# A minibinder against ribosome hibernation promoting factor

The target was ribosome hibernation promoting factor from Gammaproteobacteria.

Target sequence: MRRSFMQVPLQITLRNIDPTPAIEDRIHKKADKLSQYSDQIISCHIVVELPKRHQHQGKLYNVRINLTLPGKEFAVNRNEVEDLYVAIRNAFDDMARKVEEEMRMRMGHVKTHPELLQGEIVRLFKEKDFGFIATPDGEEFYFNAGNVVHPTFEKLEVGTTVQFIEAIGDDGAQAHRVSAKER

Starting minibinder: SLLEEMKKLFEELRKNPNDPKKYKNRLYIMVHKYSKARGLSDESMEKLFDFAEEEFEKVVKELQ

Here is the predicted structure of the unmutated complex.
Amino acid sequence: MRRSFMQVPLQITLRNIDPTPAIEDRIHKKADKLSQYSDQIISCHIVVELPKRHQHQGKLYNVRINLTLPGKEFAVNRNEVEDLYVAIRNAFDDMARKVEEEMRMRMGHVKTHPELLQGEIVRLFKEKDFGFIATPDGEEFYFNAGNVVHPTFEKLEVGTTVQFIEAIGDDGAQAHRVSAKER
Amino acid sequence: SLLEEMKKLFEELRKNPNDPKKYKNRLYIMVHKYSKARGLSDESMEKLFDFAEEEFEKVVKELQ
């Protein structure tokens, strides 16, 4: 008989907040969902606090989560949030995205030959040296003049078909090596 | 809110000031994403980019 449960190694610290089974149970449930993204989590530490501020009328909560994978650590924060459970949920959602992205990279989604994408320039801000490329599925990628290989940024126009390499990492959806298709 | 996300980005920049271009790229992506989600006109979007750039440059000057 196989045990099917996975529990994230979790430490909970509550500061200026009375511990209740409801708070701790909610935190455990959110932390356990992280196992859907990775079975390699070494530790997870959440700090939830209610800092005292003499100028504030309401309760504003801070939540911090630190998570360790083999060879990497992540931290997320949600500060000055009026709803404690929203702060907890959003902090765990932020952490889940970081873990998912990291596990995707470790599972070989990082290519040795980055795939060329094709799109159309949909916005240009020539005075600011940046613009946006749309791919056929409607995703838009930021690029700046330094990302342009051919021709020059100044010669690009809205509607130009370009090839580019998608940036991978925390920079968001960015295009590199932007090149107009000739012919 | 956009302002809250911008403040978080600027706090990261203050902690890691060696590559401000990286944070400028992220800022423009953030503003664009916000603008698209809100259905802002091109004129309104340009005003937000102007605002965001001004705030970014204040932080960069503070770090110099």

All structures and effects described here were predicted by computation and assessed at the interface, not measured.

## F49W/D50N

The paired swaps F49W/D50N, in binder helix 3, were predicted to diminish binding sharply. Binder Phe49 had rested against the target's Phe125, Phe130 and Phe132, while Asp50 formed a salt bridge with target Lys128. The variant could not be placed reliably on the target. Tryptophan may have been too bulky for the aromatic patch, and asparagine lacks the charge for a salt bridge, but their effects could not be separated. The starting sequence remained the working design.

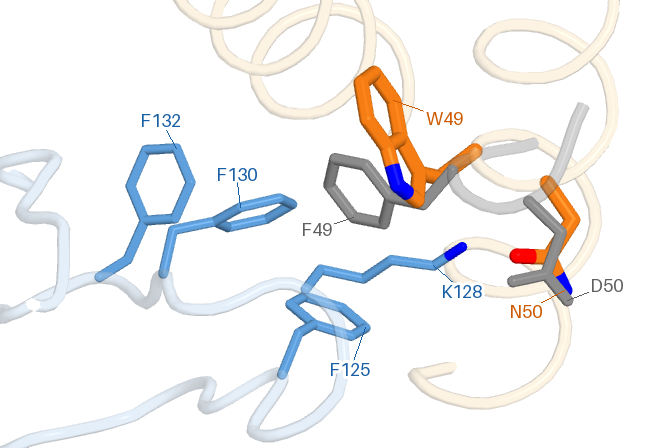
F49W/D50N beside target Phe125, Lys128, Phe130 and Phe132, with old side chains in gray, new ones in orange and target residues in blue. Only one of the repeated predictions is pictured each time, with dashes for its possible hydrogen bonds; some don't hold up in repeat predictions, and the text doesn't count them.

## N25D

Predicted binding improved with N25D, in helix 2. Like the asparagine before it, Asp25 hydrogen-bonded to target Tyr142 and Asn144 and lay against the tyrosine. Binder Arg26 also gained a salt bridge with target Asp171. Aspartate has nearly the shape of asparagine, and its charge may have strengthened the existing hydrogen bonds. N25D entered the working design.

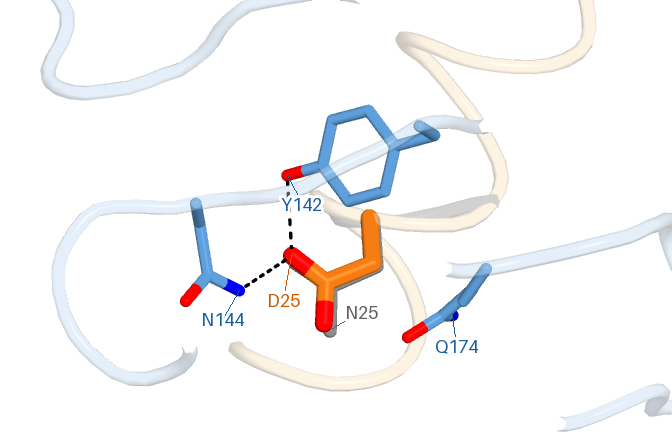
N25D near target Tyr142, Asn144 and Gln174, with the old binder overlaid on the new pose.

## K21R

K21R, also in helix 2, was predicted to diminish binding. Lys21 had only grazed target Asn144, and the arginine variant gave no dependable model of the complex. So marginal a contact did not explain the loss, and lysine was retained.

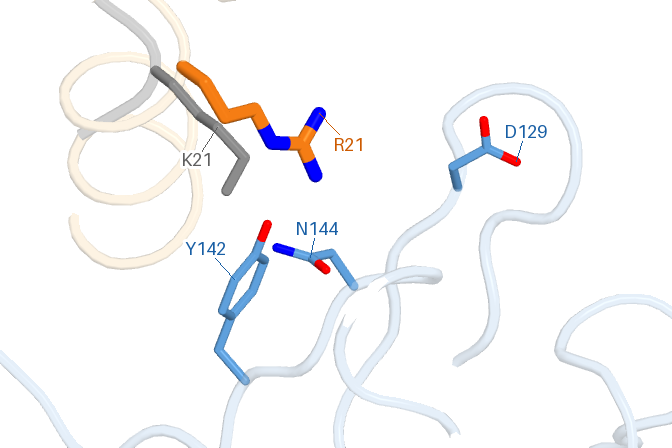
K21R near target Asp129, Tyr142 and Asn144.

## E53D

With E53D, in helix 3, predicted binding was essentially unchanged. Both glutamate and the shorter aspartate formed a salt bridge with target Lys128, whose flexible side chain could presumably reach either. The working design kept Glu53.

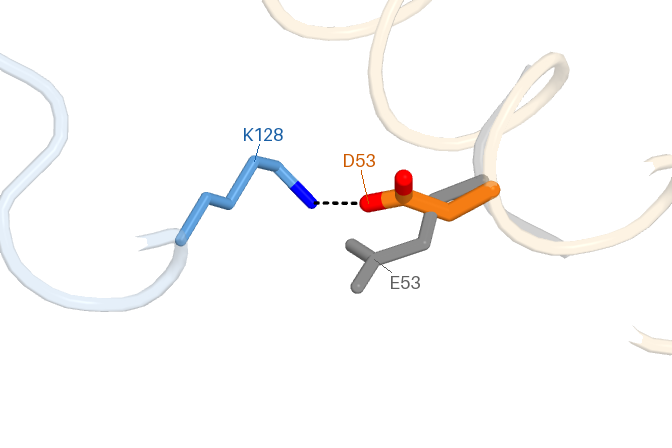
E53D beside target Lys128.

## H32V/E46W

Combining H32V in helix 2 with E46W in helix 3 greatly reduced predicted binding. His32 had hydrogen-bonded to target Arg123 and Glu140 and lain against Phe132, while Glu46 leaned on target Phe125. No trustworthy pose emerged for the variant. A valine side chain cannot form hydrogen bonds, and tryptophan might have crowded the interface, so either could have been responsible. Both swaps were discarded.

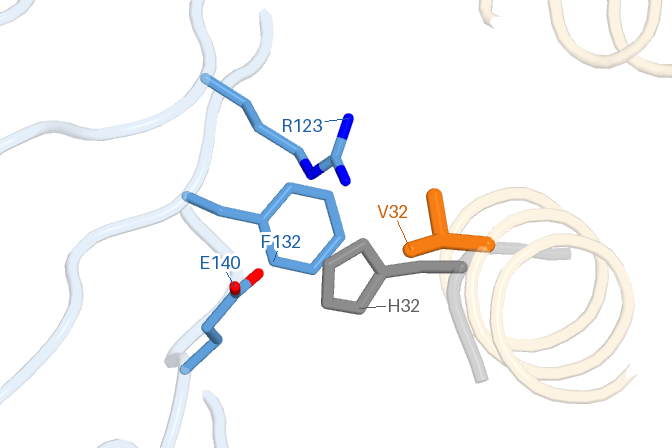
H32V with target Arg123, Phe132 and Glu140.

## E53H

E53H was predicted to boost binding substantially. The salt bridge from Glu53 to target Lys128 gave way to close contact between the histidine and that lysine, and binder Ile29 gained contact with target Gln174. A flat ring may suit the lysine's hydrocarbon stem better than a carboxylate does, particularly with binder Asp50 nearby to pair with its charge. His53 was carried forward.

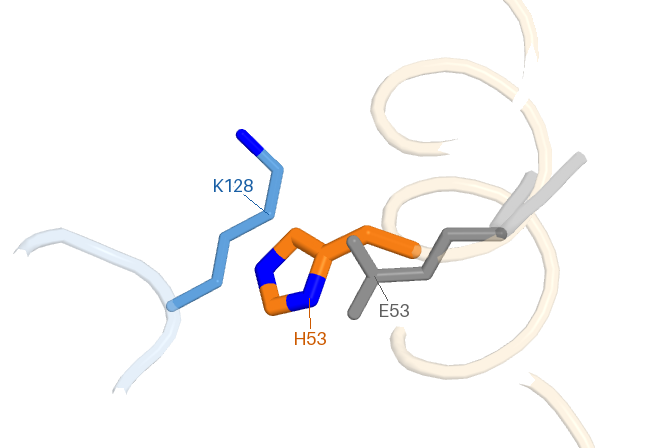
E53H next to target Lys128.

## L13H/K21Q

Predicted binding was improved by L13H/K21Q, in helices 1 and 2 respectively. Neither leucine nor histidine at position 13 touched the target consistently. Gln21 brushed target Tyr142 and Asn144, where lysine had brushed only Asn144. These faint contacts did little to explain the gain, which could not be assigned to either swap. Both joined the working design.

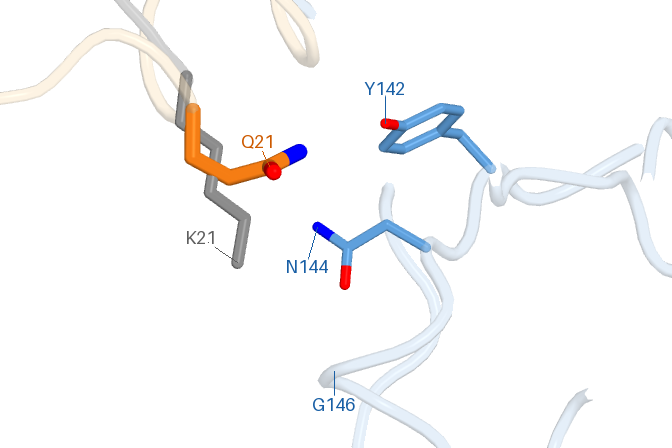
K21Q near target Tyr142, Asn144 and Gly146.

## E46M

The helix 3 swap E46M reduced predicted binding. Methionine lay against target Phe125 as glutamate had, so the contacts offered no clear reason. A more hydrophobic side chain was evidently no automatic advantage beside this ring, and Glu46 stayed.

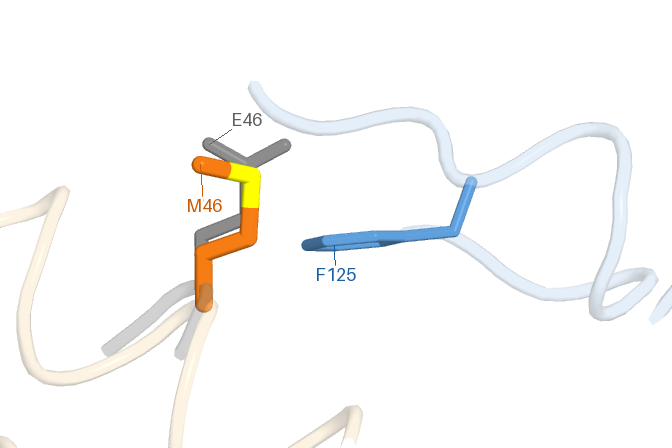
E46M beside target Phe125.

## H32V/F49V

H32V/F49V was predicted to diminish binding severely. The binder adopted a different pose, in which Val32 only skimmed the target's Asp25 and Lys29, and Val49 had no consistent partner. Gone were the hydrogen bond from His32 to target Glu140 and the contacts of Phe49 with the target's phenylalanines. Valines were probably too short to stand in for these rings, although the share of each swap was unresolved. Neither was kept.

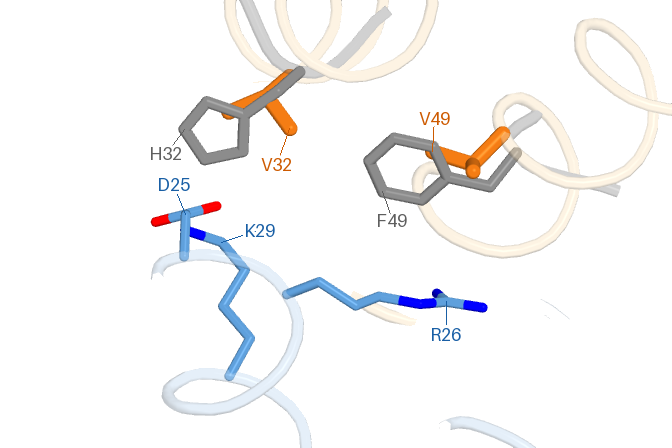
H32V/F49V with the target's Asp25, Arg26 and Lys29, the old binder overlaid on the new pose.

## D25Y/H53Q

A large fall in predicted binding followed D25Y/H53Q. Tyr25 still touched target Tyr142, reached Gln174 and hydrogen-bonded to Asp171, but it lost the hydrogen bonds that aspartate had made to Tyr142 and Asn144. Binder Ile29 traded contact with target Asp171 for Gly172, while Gln53 stayed against target Lys128 as histidine had. The new contacts apparently did not compensate for what the paired swaps removed, and the working design stood.

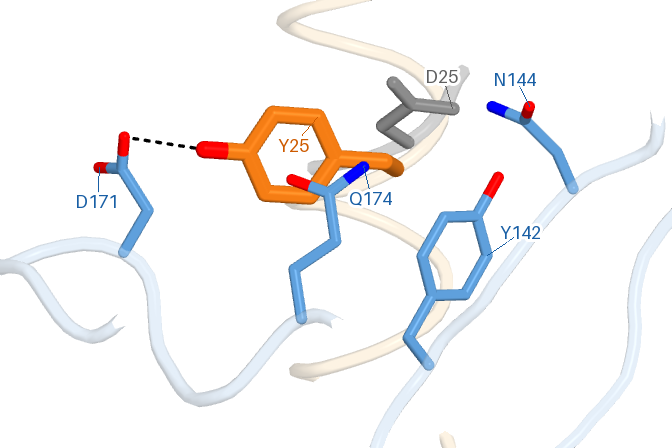
D25Y among target Tyr142, Asn144, Asp171 and Gln174.

## H53Q

On its own, H53Q was predicted to diminish binding. Glutamine still met target Lys128, but the pose shifted, consistent with the histidine ring providing a better seat against the lysine. The loss was smaller than with D25Y/H53Q, suggesting that Tyr25 had imposed a cost of its own. His53 was retained.

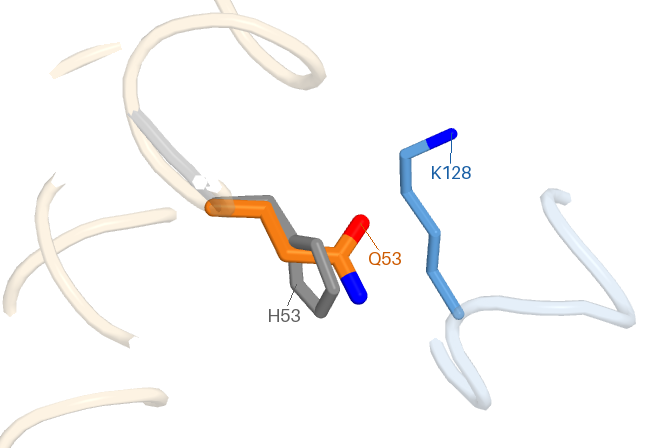
H53Q beside target Lys128, with the old binder superimposed on the new pose.

## R26Q/A37E

Predicted binding dropped steeply with R26Q/A37E, both in helix 2. Arg26 had lain against target Asp171 and formed a salt bridge with it, whereas Gln26 made no lasting contact and the binder docked differently. Position 37 had no stable contact as either alanine or glutamate. Loss of the salt bridge was a plausible cause, though the added negative charge at position 37 could have contributed. The pair was set aside.

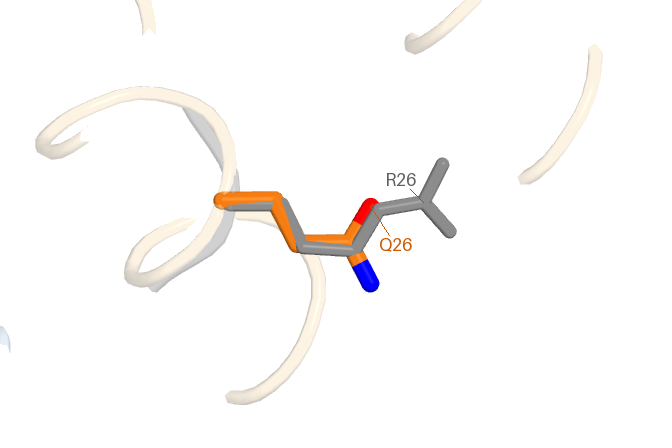
R26Q, with the old binder overlaid on the new pose and no target residue near enough to be drawn.

## E46Y/F49N

E46Y/F49N, in helix 3, greatly reduced predicted binding. Both original residues had contacted target Phe125, and Phe49 had also met Phe130 and Phe132. The variant's placement was too uncertain to assign new contacts. A small, polar asparagine would be a poor match for that aromatic patch, but an effect of Tyr46 could not be excluded. Neither swap was adopted.

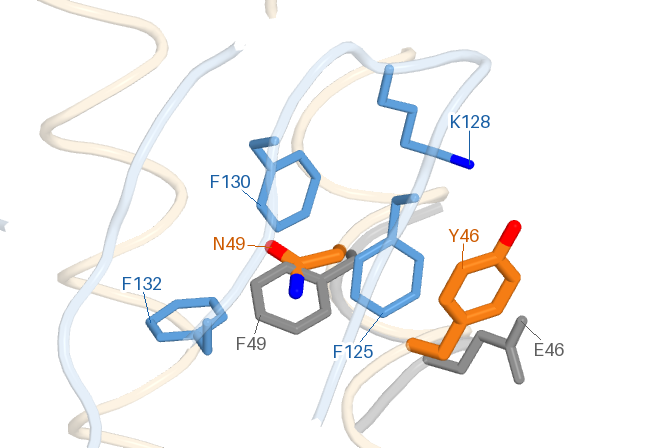
E46Y/F49N with target Phe125, Lys128, Phe130 and Phe132, the variant overlaid on the earlier design's pose.

## Y28M

Y28M, in helix 2, left predicted binding about the same. Methionine preserved the tyrosine's contacts with target Phe130 and Tyr142, and binder Lys24 gained a hydrogen bond to the backbone of target Lys128. This position appeared to accept hydrophobic bulk without requiring a ring. The working design kept Tyr28.

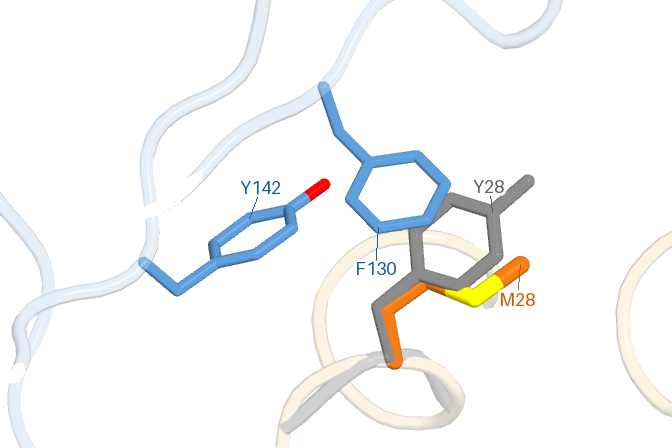
Y28M against target Phe130 and Tyr142, with the old binder superimposed on the new pose.

## H32M

The single swap H32M was predicted to diminish binding. His32 had contacted target Phe132 and hydrogen-bonded to Glu140, whereas Met32, in a shifted pose, made only glancing contact with the target's Asp25 and Lys29. Like valine, methionine lacks both a ring and a side-chain hydrogen-bond donor, which may explain why no variant carrying either fared well. Histidine was retained.

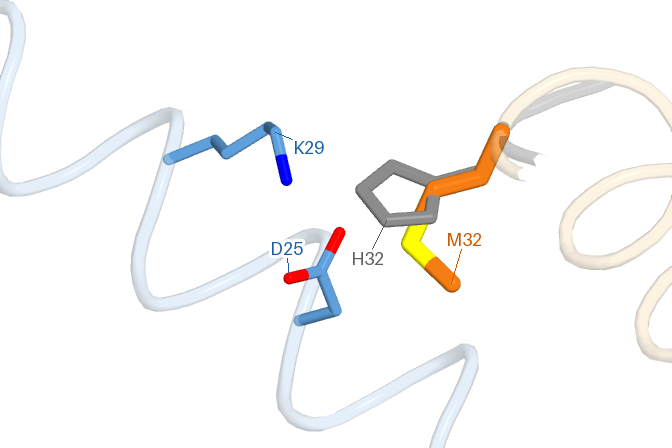
H32M near the target's Asp25 and Lys29, with the old binder overlaid on the new pose.

## Final design

The best design carried L13H/K21Q/N25D/E53H. Its interface was modelled with confidence, and its predicted binding was much improved over the start.

Final sequence: SLLEEMKKLFEEHRKNPNDPQKYKDRLYIMVHKYSKARGLSDESMEKLFDFAHEEFEKVVKELQ

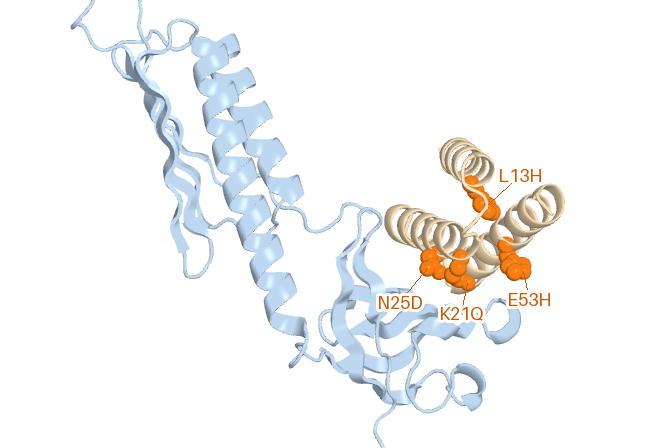
The final complex, with the target in pale blue, the binder in pale orange and side chains that differ from the start as orange spheres.

## What the predictions favored

The modelled interface set binder helices 2 and 3 against aromatic residues on the target's strands. Phe49 covered target Phe125, Phe130 and Phe132; every variant replacing it fared badly, although each included another swap. Position 28 accepted tyrosine or methionine against target Phe130 and Tyr142, and Ile29 added contact with Tyr142, Asp171 and Gln174.

Around this core, the predictions favored specific polar residues: aspartate at position 25 for hydrogen bonds to target Tyr142 and Asn144, histidine at 32 to span Phe132 and Glu140, and histidine at 53, in preference to an acid or glutamine, against Lys128. Binder Arg26, Lys36, Asp42 and Asp50 formed salt bridges with target Asp171, Glu140, Arg123 and Lys128, respectively, though none was tested by a swap of its own.

The predictions argued against methionine at position 32 or 46, arginine at 21 and probably tyrosine at 25. Overall, they favored keeping the aromatic contacts intact and refining the polar residues around them.